Target, a thioesterase domain-containing protein from Gammaproteobacteria: MMFRRQTTLEQLNALSRNTLMEPLGIVFTELGTDFLRATMPVGTRTHQPYGLLHGGASAALAETLGSTAAGLCVGEDEGVVGIEINANHLRGVREGVVTGTARPLHVGRSTQVWEMRIEDAAGELVCISRLTLAVIRRRS

Starting binder, a 116-residue nanobody: QVQLQESGGGLVQPGGSLRLSCAASGDVSGINIMGWYRQSPGKQRELVATINPGGHKFHVYSVKGRFTISRENAKNAWYLQMNSLKPEDTGVYYCHAQDAVGFQSWGQGTQVTVSS

Backbone model:
């Protein structure tokens, strides 16, 4: 089991209320043994000025997925803080829903690296992203 | 470190009410998510309710409409008002806190017993 913390999709989505995830419409849809999945609508709230999905919205979805998954992989006296995210925007999307999936590349004692693949409804890759996080430990 | 102390548990008849309190002390400045969990005999600890930093209250389905979480930020305290108690609500109730980076703290637990 990759994830060390117990949670449910309902709990994760409740924590998203009154946050950036709410206006973007990000909803967690699947928590697997080693992945986390979420959707985000493509519409006026996530559009850039010319009516395509905003690359920044894709990055926010990726950050949300990677940070949430990383936090589930640490113990009670540990935390995670994001260091760097990158995103390559590979396909424009005008409407519908995109689905992001975060999977681990490295879950170490001091750092974690997660890969997020964001796909359109046809399964075509829209954005590929990596998030690097530091593991912070409570001093005794 | 944050220390959490529950109070307010006890024995009550079905249909009765209890109010649990959680007092936080120590390094309380980082508390973000406040919550209550419970553990029935022979079962895993389960979430009952949370309040997120923005004030959104979440209650699990089995207690929605009967339990209400609330907080007093000035006192670093949060509460669980439990109404219409049922025998299946019996268990040890733990207050829980999480900070912005994910550190968690737990109380020692307070027993709630609902029986006739």
């Amino acid at each position: 089991m990759m994830f060390r913390r117990q949670t449910t999709l309902e709990q994760l989505n409740a924590l998203s209320r009154n946050t950036l995830m709410e206006p973007l419409g990000i909803v967690f849809t699947e928590l697997g043994t080693d992945f986390l999945r979420a959707t985000m609508p493509v519409g006026t709230r996530t559009h850039q000025p010319y009516g395509l999905l905003h690359g920044g919205a894709s990055a926010a979805l990726a950050e949300t997925l990677g940070s949430t998954a990383a936090g589930l992989c640490v113990g009670e006296d540990e935390g995670v803080v994001g260091i760097e995210i990158n995103a390559n925007h590979l396909r424009g999307v005008r409407e519908g829903v995109v689905t992001g999936t975060a999977r681990p590349l490295h879950v170490g004692r001091s750092t974690q690296v997660w890969e997020m693949r964001i796909e359109d409804a046809a399964g075509e890759l829209v954005c590929i992203s990596r998030l690097t996080l530091a593991v912070i430990r409570r001093r005794s | 470190q944050v220390q959490l102390q529950e109070s307010g548990g006890g024995l009550v008849q079905p249909g009765g009410s209890l109010r649990l309190s959680c007092a936080a002390s120590g390094d309380v400045s980082g508390i973000n998510i406040m919550g209550w969990y419970r553990q029935s005999p022979g079962k895993q600890r389960e979430l009952v309710a949370t309040i997120n930093p923005g004030g959104h209250k979440f209650h699990v389905y089995s207690v929605k409409g009967r339990f209400t979480i609330s907080r007093e930020n000035a006192k670093n305290a949060w509460y669980l008002q439990m109404n219409s108690l049922k025998p299946e609500d019996t268990g040890v109730y733990y207050c829980h806190a999480q900070d912005a980076v994910g550190f968690q703290s737990w109380g020692q637990g307070t027993q709630v017993t609902v029986s006739s």

The site had two patches. Binder CDR2 lay against a target helix and loop spanning E10 to N18. CDR3 met target R5, E76 to V81 and I136 to R138, pairing backbones with target V80. Numbering is sequential along each chain, not an antibody scheme. Every structure and effect reported here was computed, not measured.

## Mutant 1: T50F

T50 in CDR2 had no steady contact with the target. With T50F in place, the binder was predicted to bind better, and this became the parent sequence. F50 rested on target A14 and L15, probably covering nonpolar helix surface that threonine could not reach.

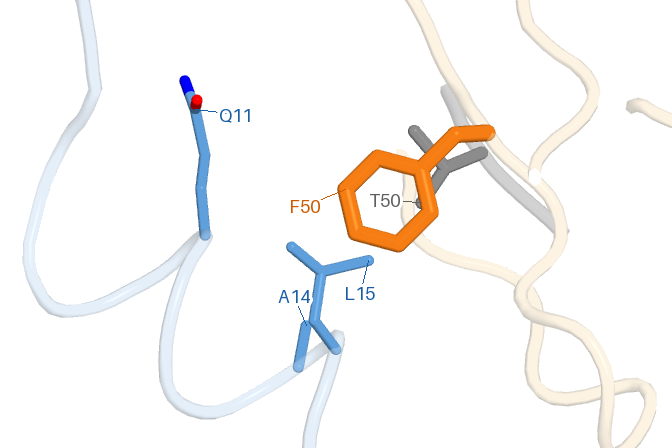
T50F beside target Q11, A14 and L15, with the old side chain gray, the new one orange and target residues blue. Throughout, dashed lines are the polar contacts of just the one model drawn; the text counts only contacts that most of the models share.

## Mutant 2: V101T, F103L

In CDR3, V101 touched target G79 and V81 and paired backbones with V80, while F103 lay against target D77 to G79 and I136 to R138. Predicted binding was far weaker than for the parent sequence. No reliable pose emerged. Lost nonpolar surface is a possible cause, but the mutations could not be separated.

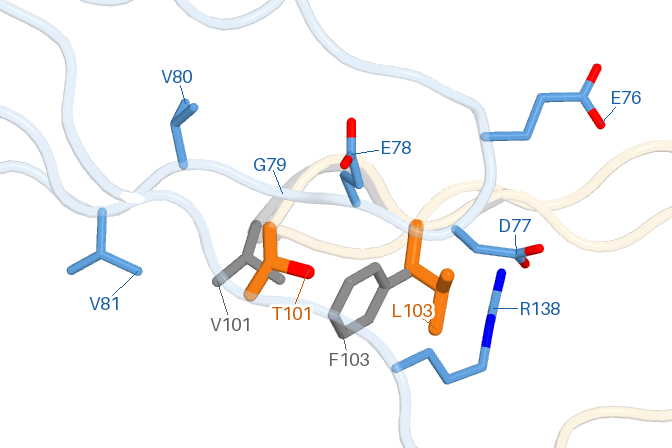
V101T and F103L laid onto the parent's pose, near target E76 to V81 and R138.

## Mutant 3: G54H

The backbone of G54 in CDR2 hydrogen-bonded to target N18. G54H seemed unfavorable to modelled binding and was dropped. H54 leaned on N18 without that bond, apparently a poor exchange in this background.

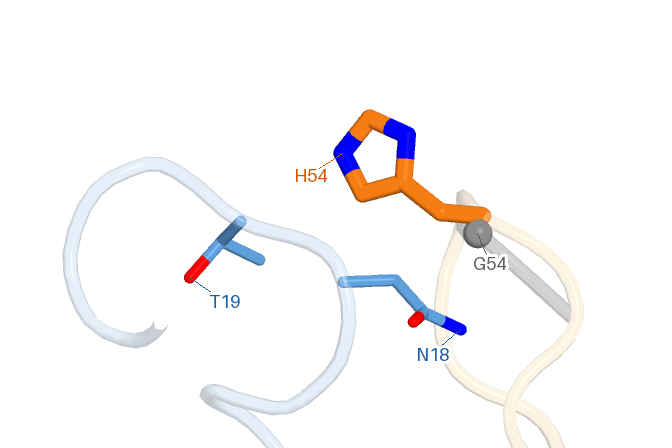
G54H beside target N18 and T19.

## Mutant 4: H56N

H56 in CDR2 lay against target A14 and R17. The prediction marked H56N as probably a worse binder. N56 still touched R17 and bonded to the A14 backbone, which here may not have repaid the loss of the ring's packing.

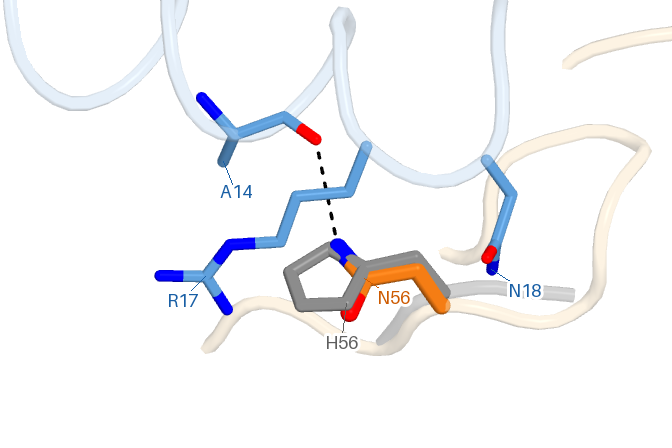
H56N beside target A14, R17 and N18.

## Mutant 5: G54Y

G54, with its backbone bond to target N18, became tyrosine. The binder was expected to bind worse. Like histidine, Y54 traded the bond for packing on N18, and binder N52 also lost its bond to the target L15 backbone. A ring added alone may have unsettled the loop.

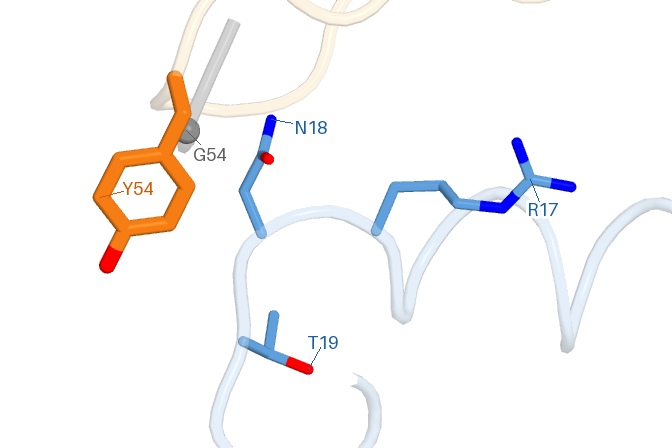
G54Y beside target R17, N18 and T19.

## Mutant 6: H56E, F58R

H56 touched target A14 and R17, and its CDR2 neighbor F58 covered target E10, Q11 and A14. With both mutations in place, computed binding was far weaker. The binder could not be placed reliably. Although the new charges looked complementary to target R17 and E10, ring packing may have mattered more.

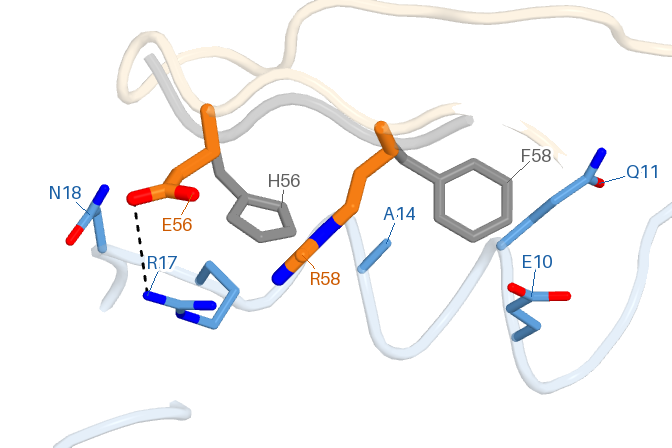
H56E and F58R with target E10, Q11, A14 and R17.

## Mutant 7: F50L, N52E, Q98E

F50 covered target A14 and L15, N52 bonded to the target backbone at L15 and R17, and Q98 in CDR3 grazed target R5. The combination seemed strongly unfavorable to predicted binding. Without a dependable pose the cause stayed unclear, though glutamate cannot donate hydrogen bonds as asparagine's amide does.

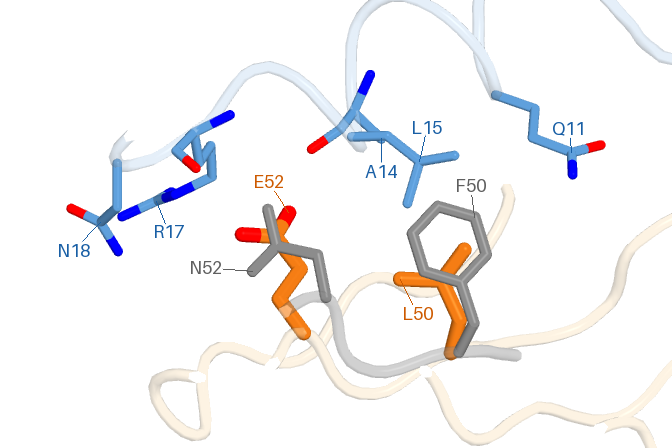
F50L and N52E with target A14, L15 and R17.

## Mutant 8: G102W

G102 in CDR3 offered only a backbone hydrogen bond to target R5. G102W was modelled as probably a better binder and was carried forward. W102 kept the bond and settled against target R5, T68, G71, L72 and V80. Binder V101 gained target I136, while binder Q104 lost its packing and backbone bond with target E76. Filling a largely nonpolar hollow likely outweighed that loss.

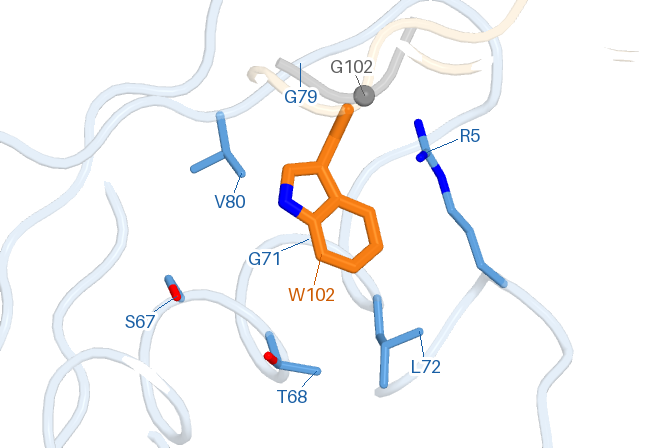
G102W among target R5, T68, G71, L72 and V80.

## Mutant 9: V101L, F103Q

V101 paired with target V80 and touched V81 and I136; F103 bridged the target loops around E78 and R137. With both mutated, the binder was predicted to bind far worse. No trustworthy pose resulted. Exchanging the ring for a polar amide was a plausible cause, though it was not isolated.

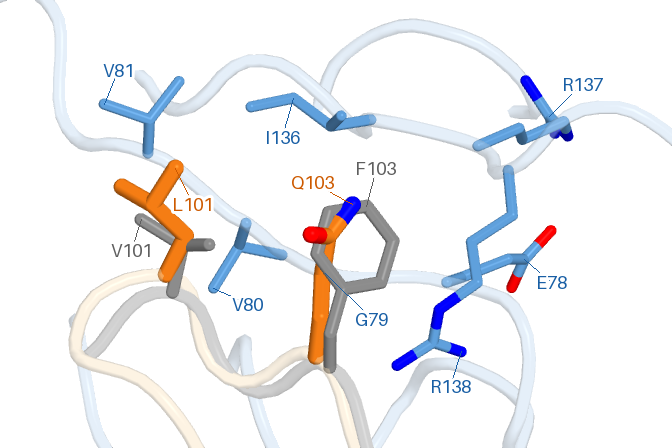
V101L and F103Q with target E78 to V81 and I136 to R138.

## Mutant 10: H56N, F103Q

H56 rested on target A14 and R17, and F103 bridged the same two loops. Computed binding fell far below that of the parent sequence, again with no settled pose. H56N alone had cost less in an earlier background, which pointed toward F103Q as the larger problem.

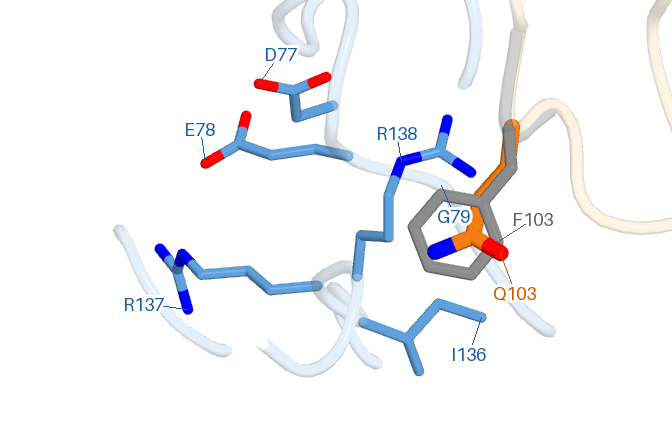
F103Q with target D77 to G79 and I136 to R138.

## Mutant 11: G54H, H56N, V101L

G54 bonded to target N18, H56 touched target A14 and R17, and V101 met target V80, V81 and I136. Together the mutations seemed favorable to predicted binding, and all three were kept.

H54 leaned on target N18. N56 now packed against target L15 and R17, bonded to both backbones and made a further bond to R17. L101 kept target V80 and V81 but not I136. Binder N52 traded its bonds for packing on target L15, from which binder I33 drew back. Binder F50 reached target Q11, and binder Q98 bonded to target R5.

G54H and H56N had each failed alone in an earlier parent. Here CDR2 may have resettled, with N56 taking over the anchoring role of N52.

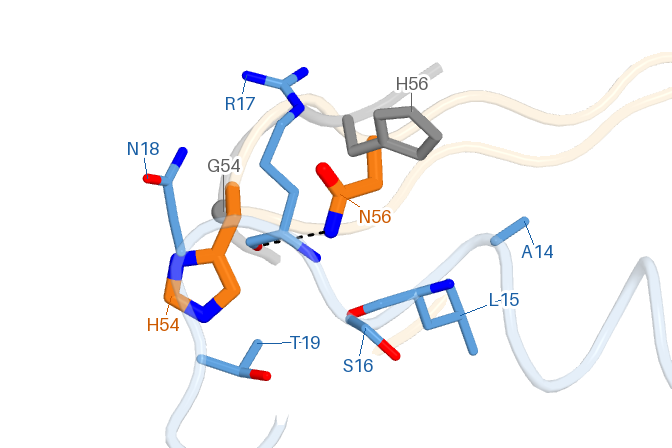
G54H and H56N beside target A14 to T19.

## Mutant 12: I33M, N56Q

I33 in CDR1 only brushed target L15, while N56 bonded to target L15 and R17. The prediction indicated a much worse binder. M33 reached L15, but Q56 merely rested on R17, and binder N52 lost its L15 contact. Glutamine's extra methylene probably carried the amide out of bonding position, although I33M may have contributed.

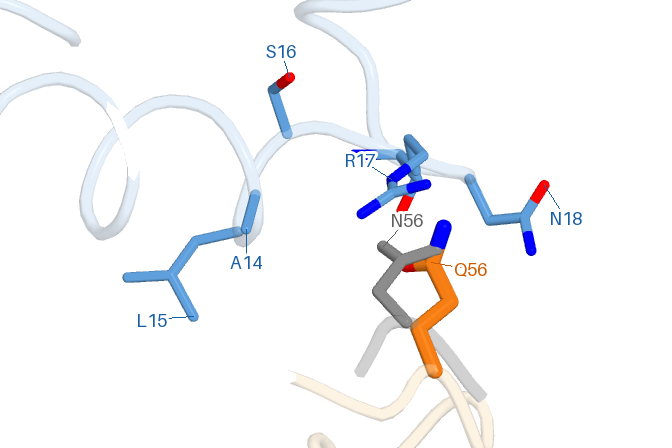
N56Q beside target A14 to N18.

## Mutant 13: F103Y

F103 lay against target D77 to G79 and I136 to R138. With F103Y in place, the binder was expected to bind far worse. Y103 touched the same residues, and binder W106 gained packing on target E76, so the contacts did not explain the drop. The hydroxyl may have been costly to take out of water.

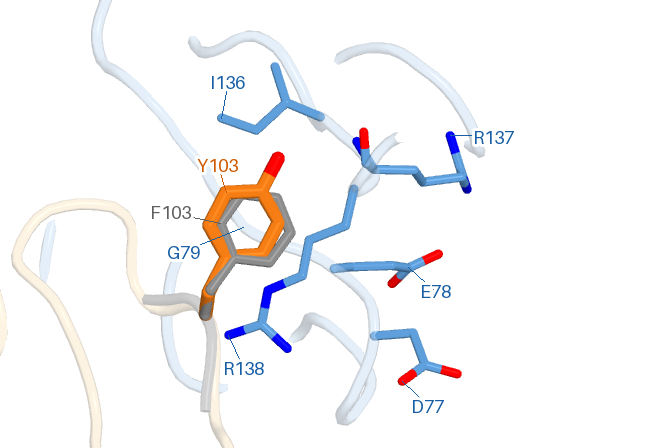
F103Y with target D77 to G79 and I136 to R138.

## Mutant 14: F50V, F103W

F50 covered target Q11 and L15, and F103 spanned its two target loops. Modelled binding was far weaker than for the parent sequence. V50 kept only L15, while W103 retained all of phenylalanine's partners. The bond to the target L15 backbone passed from binder N56 to N52, and binder Q98 lost its bond to target R5. Reduced helix coverage or an oversized ring could have been responsible.

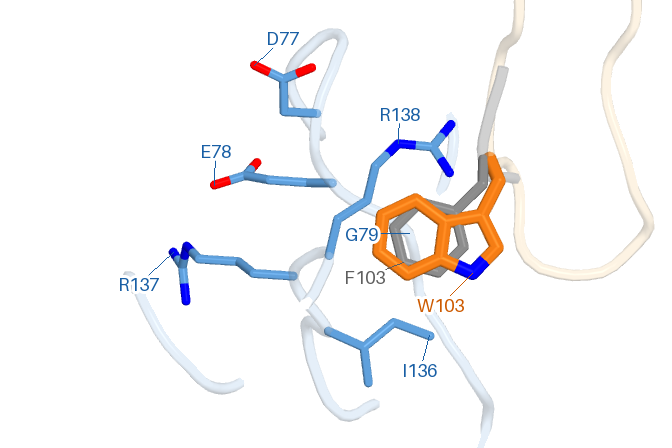
F103W with target D77 to G79 and I136 to R138.

## Mutant 15: N56D, F58N, F103V

N56 bonded to target L15 and R17, F58 covered target E10, Q11 and A14, and F103 sat between the target loops. The set seemed highly unfavorable to computed binding and gave no credible pose. Removing a hydrogen-bond donor and two rings presumably weakened both patches.

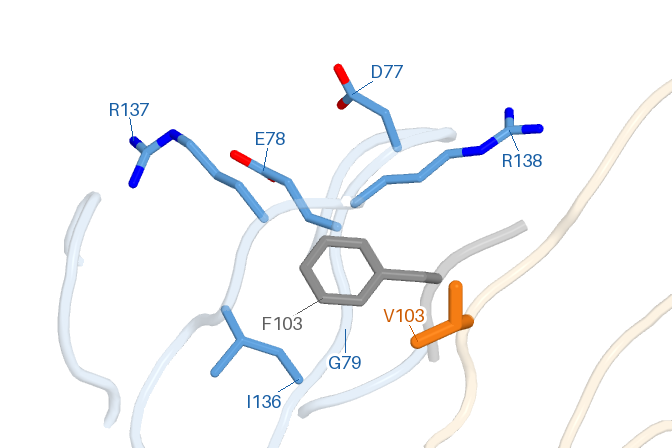
F103V with target D77 to G79 and I136 to R138.

## Mutant 16: N52S, L101V

N52 rested on target L15; L101 paired with target V80 and touched V81. This was probably a better binder by prediction, and it became the parent sequence. S52 only grazed L15, while V101 regained target I136. Binder I33 returned to target L15 and binder H54 reached target T19, though binder Q98 lost its bond to target R5. With N56 supplying the backbone bonds, N52 may have become dispensable, but neither mutation was tested alone.

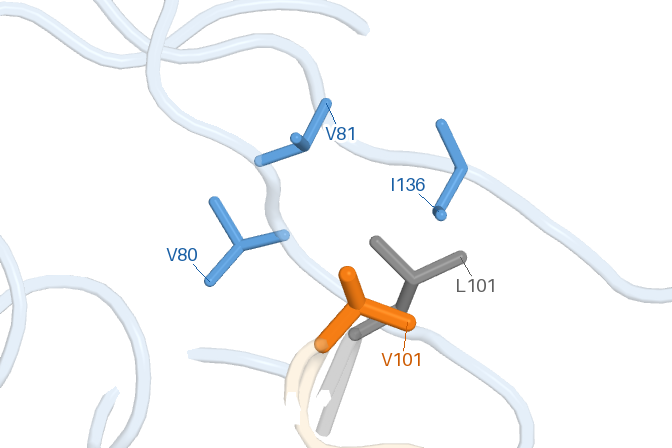
L101V beside target V80, V81 and I136.

## Mutant 17: F58A, F103Y

F58 covered target E10, Q11 and A14, and F103 touched target D77 to G79 and I136 to R138. With both replaced, the binder was predicted to bind far worse. A58 scarcely reached A14. Y103 gained bonds to the R137 and R138 backbones but left D77, and binder H54 left target T19. The new bonds apparently could not offset the lost packing, and F103Y had already fared badly alone.

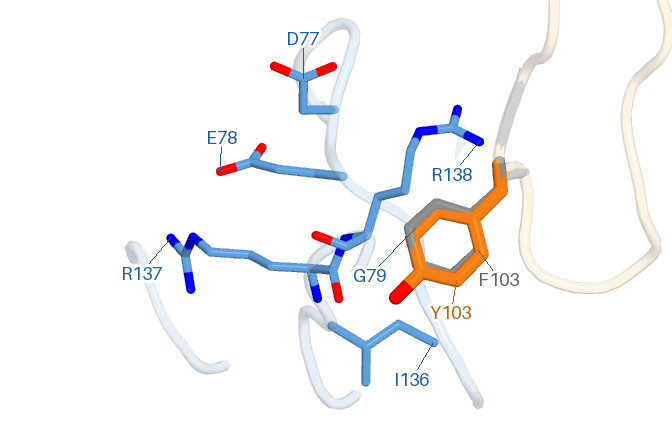
F103Y with target D77 to G79 and I136 to R138.

## Mutant 18: V101F, S105D

V101 paired with target V80 and touched V81 and I136, while S105 in CDR3 skimmed target R138. Predicted binding was stronger than for the parent sequence, and both mutations were kept. F101 preserved valine's contacts, and D105 formed a salt bridge with R138. The charge pair, the larger nonpolar surface or both could explain the gain.

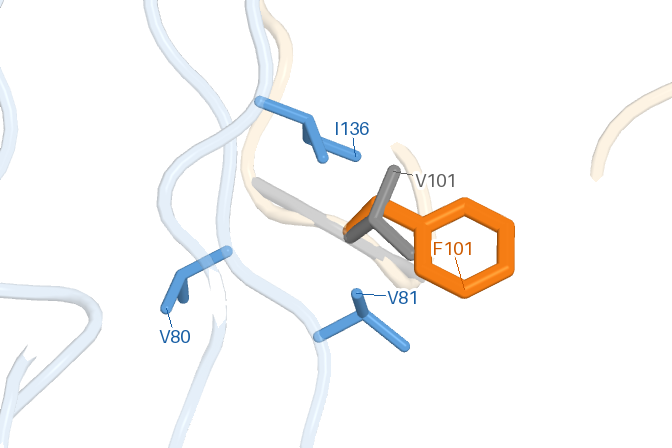
V101F beside target V80, V81 and I136.

## Final design

Mutant 18 was the best overall, with far better predicted binding than the start and a confidently modelled interface. It carried T50F, N52S, G54H, H56N, V101F, G102W and S105D.

Final sequence: QVQLQESGGGLVQPGGSLRLSCAASGDVSGINIMGWYRQSPGKQRELVAFISPHGNKFHVYSVKGRFTISRENAKNAWYLQMNSLKPEDTGVYYCHAQDAFWFQDWGQGTQVTVSS

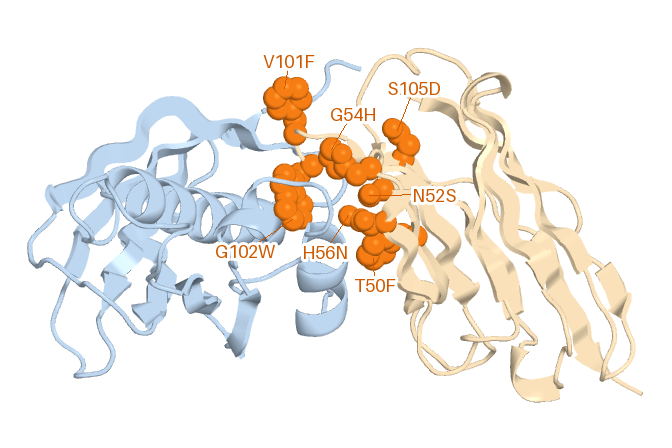
The final complex, with the target pale blue, the binder pale orange and side chains that differ from the start as orange spheres.

## What this target wants

In CDR2, the predictions favored phenylalanine at binder positions 50 and 58, covering the target helix from E10 to L15. They also favored a short amide bonding to the target L15 and R17 backbones, supplied first by N52 and later by N56.

In CDR3, they favored a nonpolar residue at 101 with its backbone paired to target V80, tryptophan at 102 against target T68, G71 and L72, and phenylalanine at 103 between the target loops. Aspartate at 105, facing target R138, was favored alongside F101. Only T50F and G102W were gains in isolation.

The predictions argued most strongly against replacing binder F103: every mutant that did so fared far worse, even tyrosine alone. Smaller residues at 50, nonaromatic ones at 58, and glutamine or acids at 56 also looked best avoided, though each appeared only in combination. H54 and N56 were disfavored singly and accepted only within a joint change, so these CDR2 positions are best judged together.